# Designing a nanobody against a bacterial DUF1330 protein

Target, a bacterial DUF1330 domain-containing protein: MTARGYVIAHLRNVKFGPDVQRYMEQIEATFELFGGTWLIHGAASEIVEGDWPGDIVIIEFPTLSAARDWYSSPAYQAILSLRTGHMDSRVALVPGVPAGYRSAHTIAKLLAT

Starting nanobody: QVQLQESGGGLVQPGGSLRLSCIASGRTSSLSAVGWFRQVPGKERTFVSGISLDSGSTYYVNSVKGRFTISRDRAKNTVYLQMNSLKPEDTAVYYCAAQDADYASDYWGQGTQVTVSS

In silico complex, binder last:
């Protein structure tokens, strides 16, 4: 099975207003046809180590390429500034692990370098 | 305004095949993606497959990967879902949806029933 793709966002200094509200109302329609679903949507974090100001958002996609195609899609790009104009945000696209993944796979790779 | 019309559903035995069609009409030049969703009574619609009209990339939920193939015929404004090796858990109403590039919203068809039963 193909590994999933994740869009991970860290949002700080959110200035909620009409633009951010419209972004929140419209974003689901932009990722649905790419198979996106909410995994984490800004729930309050329990900080156990370090300093983590801001909110975490994670959208799960069937593949990394689906996440990439969504982010670059005209529909999403049309609402992007409704978010970026009103907060400090960092967004990354991250591949998940394949089925059957164990940490031994990564340990072996690291030891071989 | 875009209208989507699904066809090709029906009753089929496990292991059988169906091909769903989604014909788009109206102002279709602004569409950027088309996809298939399915819904079992009492549950939310879930993603099955999608195709980007810009890149041609295709996407599948893991449960159908290798069994279902999405494709398009640009000349006919039609998107197909070829469904092979059908299983009882594929039984659902299948909806076509299309994303408008100029407006962050989706268009939906009325659905076509697929029933996989021995």
């Amino acid at each position: 099975m193909t590994a999933r793709g994740y869009v991970i966002a860290h949002l700080r200094n959110v200035k909620f207003g009409p633009d951010v509200q419209r972004y929140m109302e419209q974003i689901e329609a932009t990722f649905e046809l790419f198979g996106g679903t909410w995994l984490i949507h800004g729930a309050a974090s329990e900080i156990v180590e370090g300093d983590w100001p801001g909110d975490i958002v994670i959208i799960e996609f069937p593949t990394l390429s689906a996440a990439r195609d969504w982010y670059s899609s005209p529909a999403y790009q049309a609402i992007l500034s409704l978010r970026t104009g009103h907060m400090d945000s960092r967004v990354a696209l991250v591949p998940g692990v394949p089925a059957g993944y164990r940490s031994a796979h990564t340990i072996a790779k690291l030891l071989a370098t | 305004q875009v209208q989507l019309q699904e066809s090709g559903g029906g009753l089929v035995q496990p292991g059988g095949s169906l091909r769903l069609s989604c014909i788009a009409s109206g102002r279709t030049s602004s569409l950027s993606a088309v996809g298939w969703f399915r819904q079992v009574p009492g549950k939310e619609r879930t993603f099955v497959s999608g195709i980007s009209l810009d890149s041609g990339s295709t996407y599948y939920v893991n449960s159908v990967k290798g069994r279902f193939t999405i494709s398009r015929d640009r000349a006919k404004n039609t998107v197909y879902l070829q469904m092979n090796s059908l299983k009882p858990e594929d039984t659902a109403v299948y909806y076509c949806a299309a994303q408008d590039a100029d407006y962050a919203s989706d268009y939906w068809g009325q659905g076509t029933q697929v029933t996989v039963s021995s």

The site is mostly helical, with hydrophobic target residues Leu33 and Phe34 accompanied by acidic Glu32 and Asp69. All structures and binding effects here are computed rather than measured.

Numbering is sequential along each chain, and residues belong to the nanobody unless marked as the target's. Each step mutates the current lead, initially the starting nanobody.

## Step 1

What follows from changing tyrosine 59 to leucine and aspartate 106 to methionine?

Result: Predicted binding is far weaker. Tyr59 in CDR2 rests against target Phe34, Ala66 and Asp69, hydrogen-bonding to the last, which leucine cannot do. Methionine removes a CDR3 charge near target Glu32, but the variant has no reliable placement.

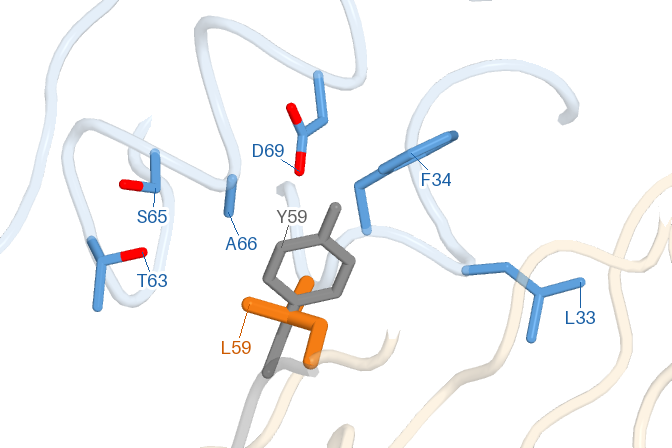
Tyrosine 59 (gray) to leucine (orange), with target residues including Phe34, Ala66 and Asp69 (blue). In every panel, a dashed line is a polar contact in that particular model; the discussion ignores those that don't recur across predictions.

## Step 2

How do alanine 33 to glycine and serine 52 to valine fare?

Result: The variant ranks far worse, its contacts uncertain. Glycine removes the CDR1 methyl group touching target Leu33, while valine adds CDR2 bulk beside target Phe34.

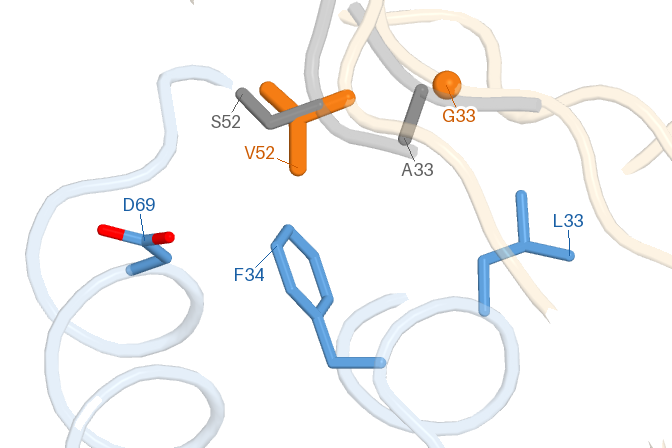
Alanine 33 to glycine and serine 52 to valine, near target Leu33 and Phe34.

## Step 3

What about glycine 50 to proline and serine 55 to tryptophan, both in CDR2?

Result: The pair is far inferior by the score. The original residues graze target Leu33 and Asp69, respectively. Proline may strain the backbone and tryptophan may crowd the interface, though no dependable structure confirms either.

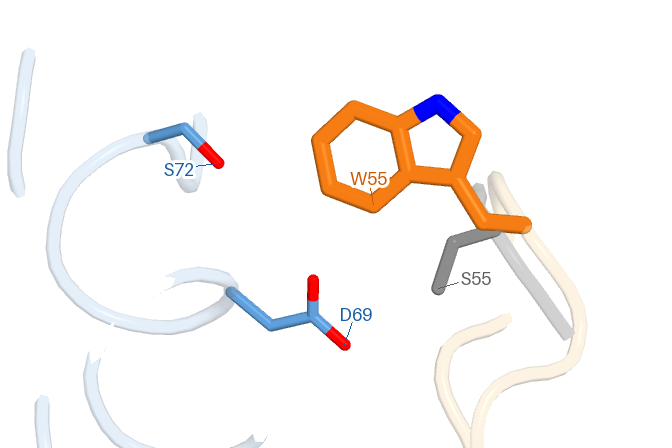
Serine 55 to tryptophan, overlaid on the current lead's pose near target Asp69 and Ser72.

## Step 4

What happens with aspartate 54 to valine and tyrosine 59 to valine?

Result: These CDR2 mutations are predicted to destabilize the complex greatly, leaving its geometry unclear. Asp54 only brushes target Pro74, so losing Tyr59's ring and hydroxyl seems the likelier cause.

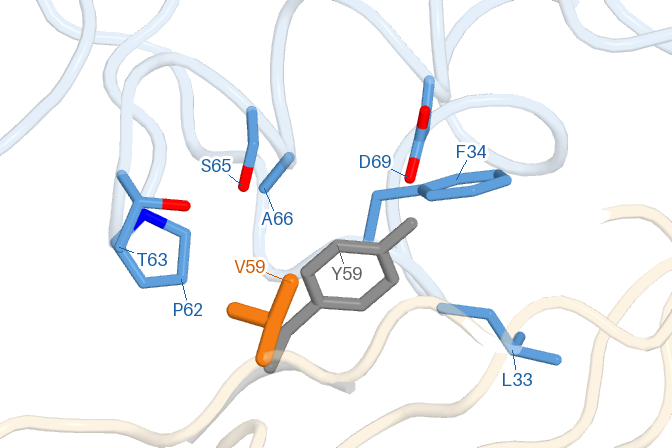
Tyrosine 59 to valine, overlaid near target Phe34, Ala66 and Asp69.

## Step 5

How does the design respond to alanine 33 to arginine and serine 105 to tyrosine?

Result: It ranks far worse and cannot be placed confidently. Long, charged arginine probably suits target Leu33 poorly. Tyrosine also enlarges a CDR3 residue that scarcely reaches target Ala29.

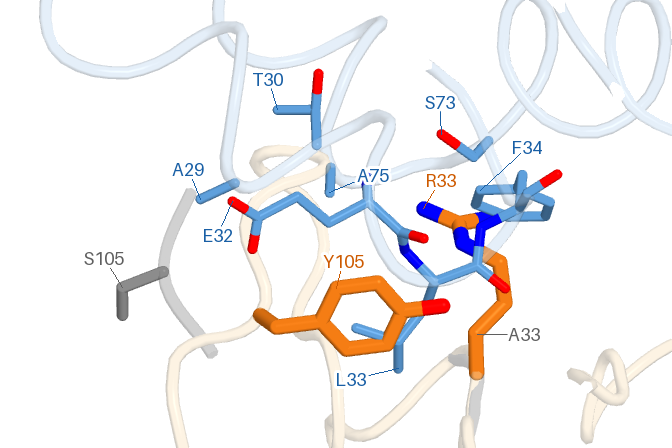
Alanine 33 to arginine and serine 105 to tyrosine, overlaid near target Ala29 and Leu33.

## Step 6

What comes of alanine 33 to valine and tyrosine 103 to threonine?

Result: Predicted binding is far stronger, and both mutations enter the current lead. Val33 keeps alanine's contact with target Leu33 and adds target Phe34, plausibly filling hydrophobic space. Position 103 in CDR3 makes no lasting contact before or after, though its contribution cannot be excluded.

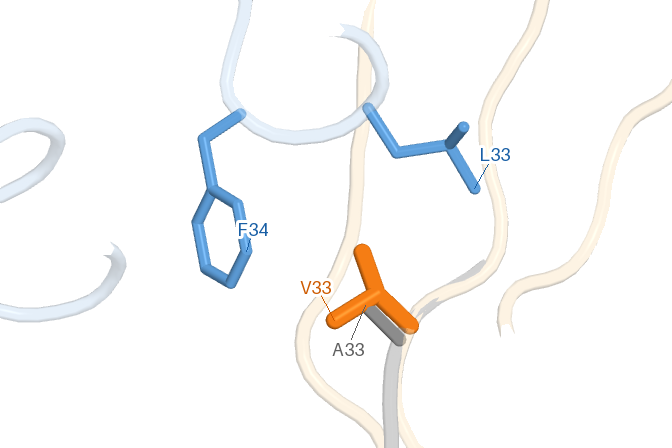
Alanine 33 to valine, beside target Leu33 and Phe34.

## Step 7

What do alanine 97 to aspartate and alanine 101 to valine do in CDR3?

Result: The variant ranks far worse, with no trustworthy arrangement. Ala97 lies against target Leu33, where burying a charge would likely be costly. Ala101 meets target Pro74 and may lack room for branching.

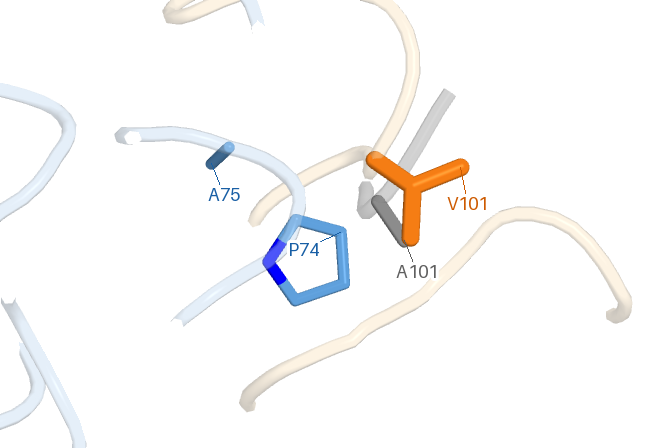
Alanine 101 to valine, beside target Pro74 and Ala75.

## Step 8

How about glycine 35 to asparagine in CDR1 and serine 57 to leucine in CDR2?

Result: Predicted binding is much weaker. Gly35 lightly touches target Leu33, as Ser57 does target Asp69. Larger side chains may not fit, but the new contacts are unresolved.

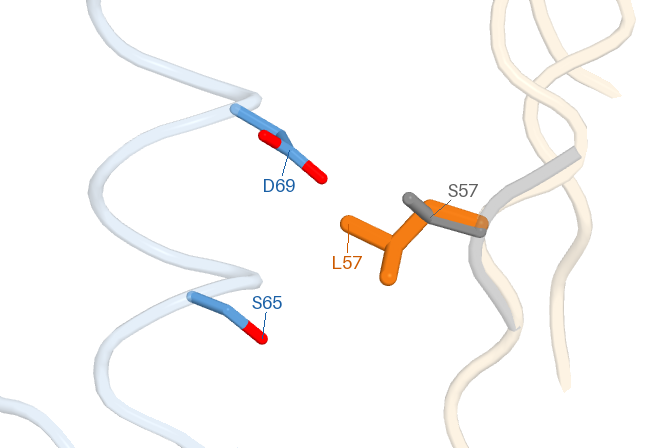
Serine 57 to leucine, overlaid near target Ser65 and Asp69.

## Step 9

What is the effect of tyrosine 59 to asparagine and alanine 97 to tyrosine?

Result: The design is far inferior by the score, its orientation uncertain. Asparagine probably cannot span Tyr59's contacts, while tyrosine may overfill Ala97's space against target Leu33.

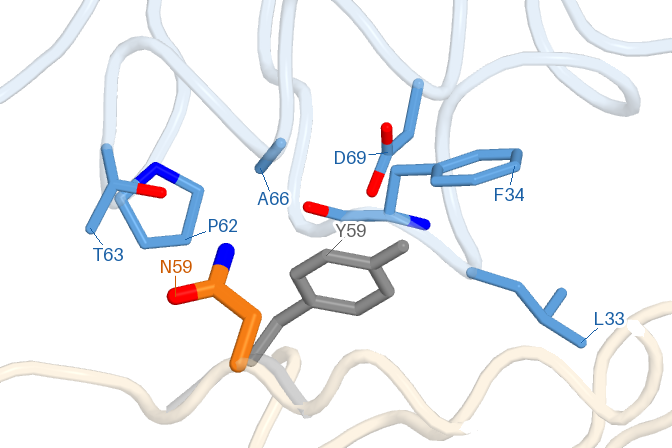
Tyrosine 59 to asparagine, overlaid near target Phe34, Ala66 and Asp69.

## Step 10

Where do tyrosine 59 to lysine and alanine 101 to valine leave the design?

Result: It ranks far worse, without a settled binding mode. Lysine offers target Phe34 no aromatic ring. Valine again replaces the alanine touching target Pro74, so either mutation could be responsible.

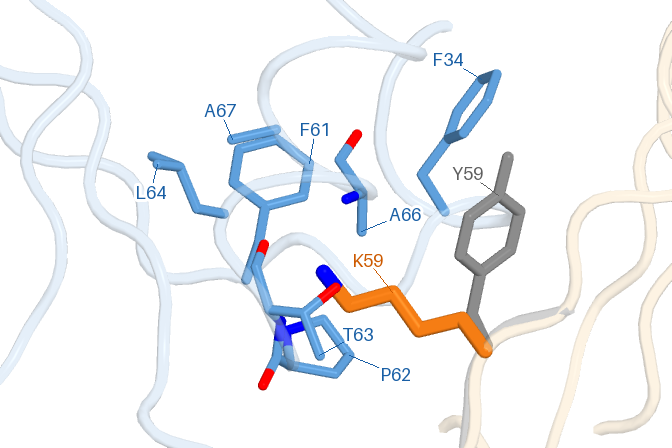
Tyrosine 59 to lysine, overlaid near target Phe34, Pro62 and Ala66.

## Step 11

What follows from valine 33 to phenylalanine and glutamine 99 to tyrosine?

Result: The pair is predicted to destabilize the complex severely, and its contacts are undetermined. Phenylalanine may be too large beside target Leu33 and Phe34. Gln99 in CDR3 hydrogen-bonds to the backbone of target Ala29 and Thr30, an arrangement tyrosine is unlikely to reproduce.

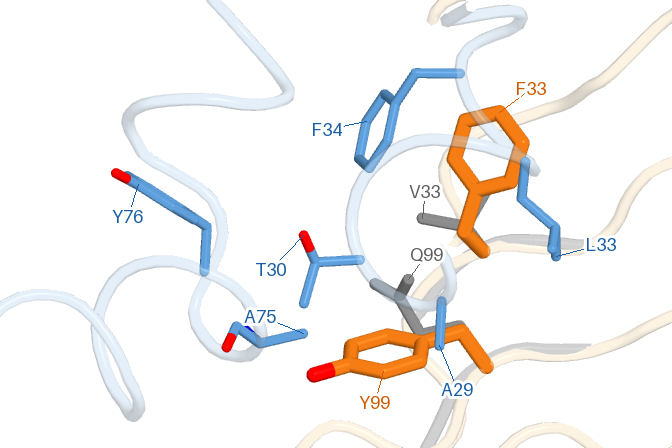
Valine 33 to phenylalanine and glutamine 99 to tyrosine, overlaid near target Ala29, Thr30, Leu33 and Phe34.

## Step 12

How does tyrosine 59 to arginine fare with glutamine 99 to tyrosine?

Result: Predicted binding is far weaker, and no clear structure emerges. Both original residues combine hydrogen bonding with packing, Gln99 against target Ala75, so two anchors may disappear together.

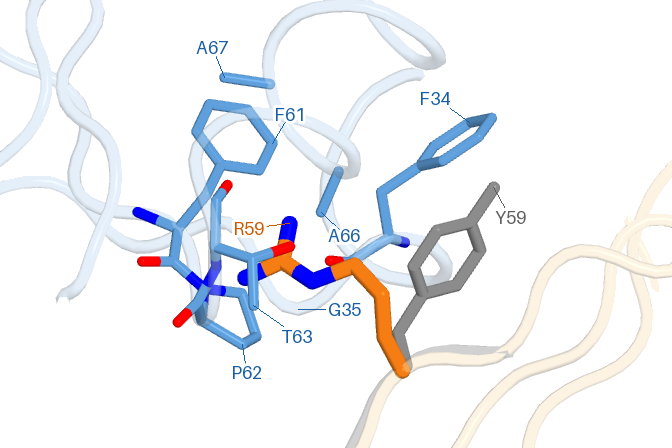
Tyrosine 59 to arginine, overlaid near target Phe34, Pro62 and Ala66.

## Step 13

What about serine 57 to isoleucine and tyrosine 59 to proline?

Result: This variant ranks far worse, its placement doubtful. Isoleucine replaces a polar group near target Asp69. Proline cannot supply Tyr59's hydrogen bond to that residue and may distort CDR2.

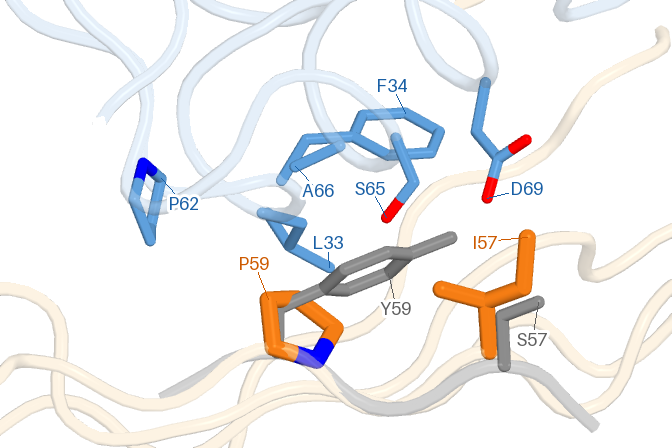
Serine 57 to isoleucine and tyrosine 59 to proline, overlaid near target Phe34 and Asp69.

## Step 14

What happens with tyrosine 59 to arginine and alanine 98 to valine?

Result: The pair is far inferior by the score, yielding no reliable contacts. Arginine could in principle pair with target Asp69, but may lose tyrosine's packing. Ala98 in CDR3 hardly touches target Leu33, and valine's role is unclear.

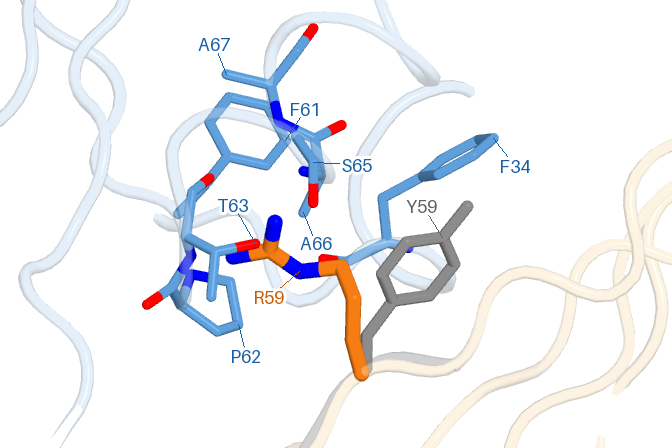
Tyrosine 59 to arginine, overlaid near target Phe34, Ser65 and Ala66.

## Step 15

How do aspartate 102 to arginine and aspartate 106 to asparagine fare in CDR3?

Result: They are predicted to stabilize the complex greatly, and both join the current lead. Asp106 sits close to the like charge of target Glu32. Neutral Asn106 instead hydrogen-bonds to that glutamate and to target Ala29's backbone, still resting against target Ala29 and Leu33. Framework Trp108 also gains contact with target Glu32.

Trading repulsion for hydrogen bonds plausibly explains the gain. Position 102 has no persistent contact in either form, but its charge reversal could contribute.

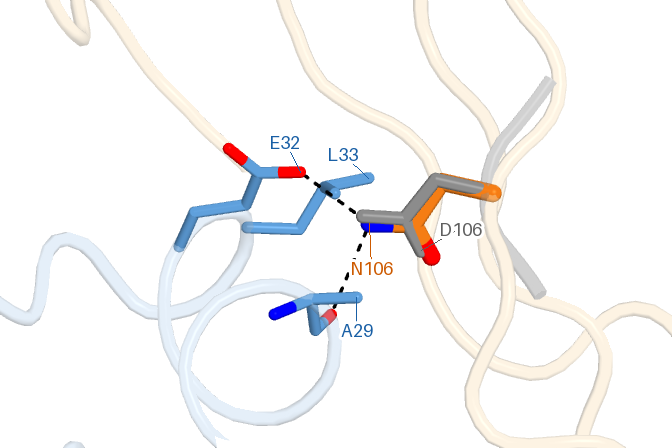
Aspartate 106 to asparagine, beside target Ala29, Glu32 and Leu33.

## Step 16

What comes of valine 33 to arginine and asparagine 106 to aspartate?

Result: The variant ranks far worse, with uncertain geometry, so the current lead stays. Arginine puts charge where valine meets target Leu33 and Phe34, while aspartate loses the amide's hydrogen-bond donor and probably restores repulsion with target Glu32.

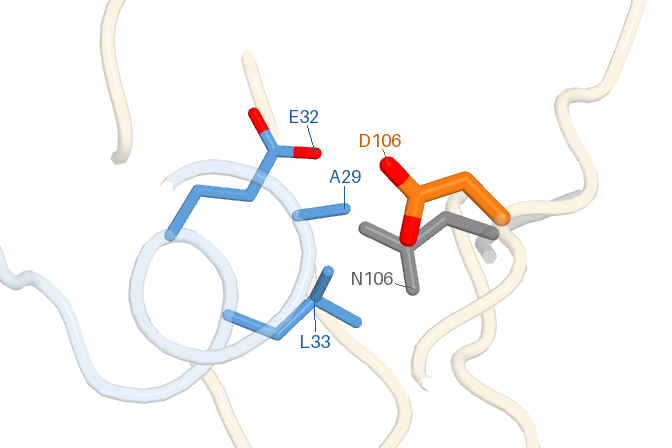
Asparagine 106 to aspartate, overlaid near target Ala29, Glu32 and Leu33.

## What this target wants

The best design, from step 15, is: QVQLQESGGGLVQPGGSLRLSCIASGRTSSLSVVGWFRQVPGKERTFVSGISLDSGSTYYVNSVKGRFTISRDRAKNTVYLQMNSLKPEDTAVYYCAAQDARTASNYWGQGTQVTVSS

It carries Val33, Arg102, Thr103 and Asn106, ranks far better than the start, and has a confidently predicted interface.

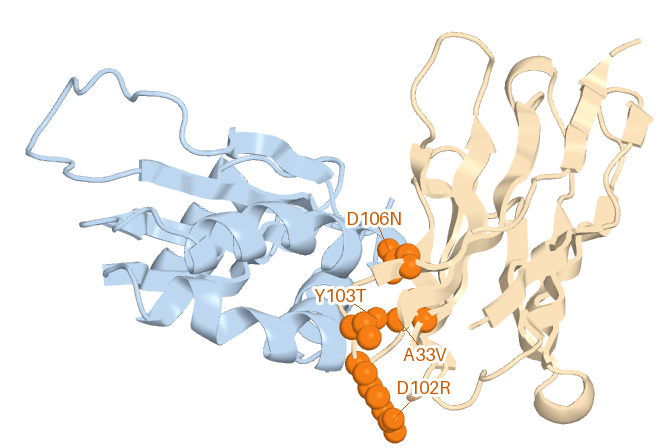
The final complex, with the target pale blue, the nanobody pale orange and side chains differing from the start as orange spheres.

The predictions favor a snug hydrophobic cover over target Leu33 and Phe34: compact Val33, small Ala97, and the framework rings of Phe37 and Phe47. Nearby, small Ala101 and Ala104 meet target Pro74 and Gln26, respectively, and Trp108 lies against target Glu32.

Around this core they favor neutral hydrogen-bond donors: aromatic Tyr59 for target Asp69, the Gln99 amide for the target backbone at Ala29 and Thr30, and the Asn106 amide for target Glu32.

They disfavor designs that replace Tyr59 with a nonaromatic residue, put glycine, arginine or phenylalanine at 33, add charge or bulk at 97, or have tyrosine at 99 or aspartate at 106. Because every step pairs two mutations, each single-position preference remains an inference.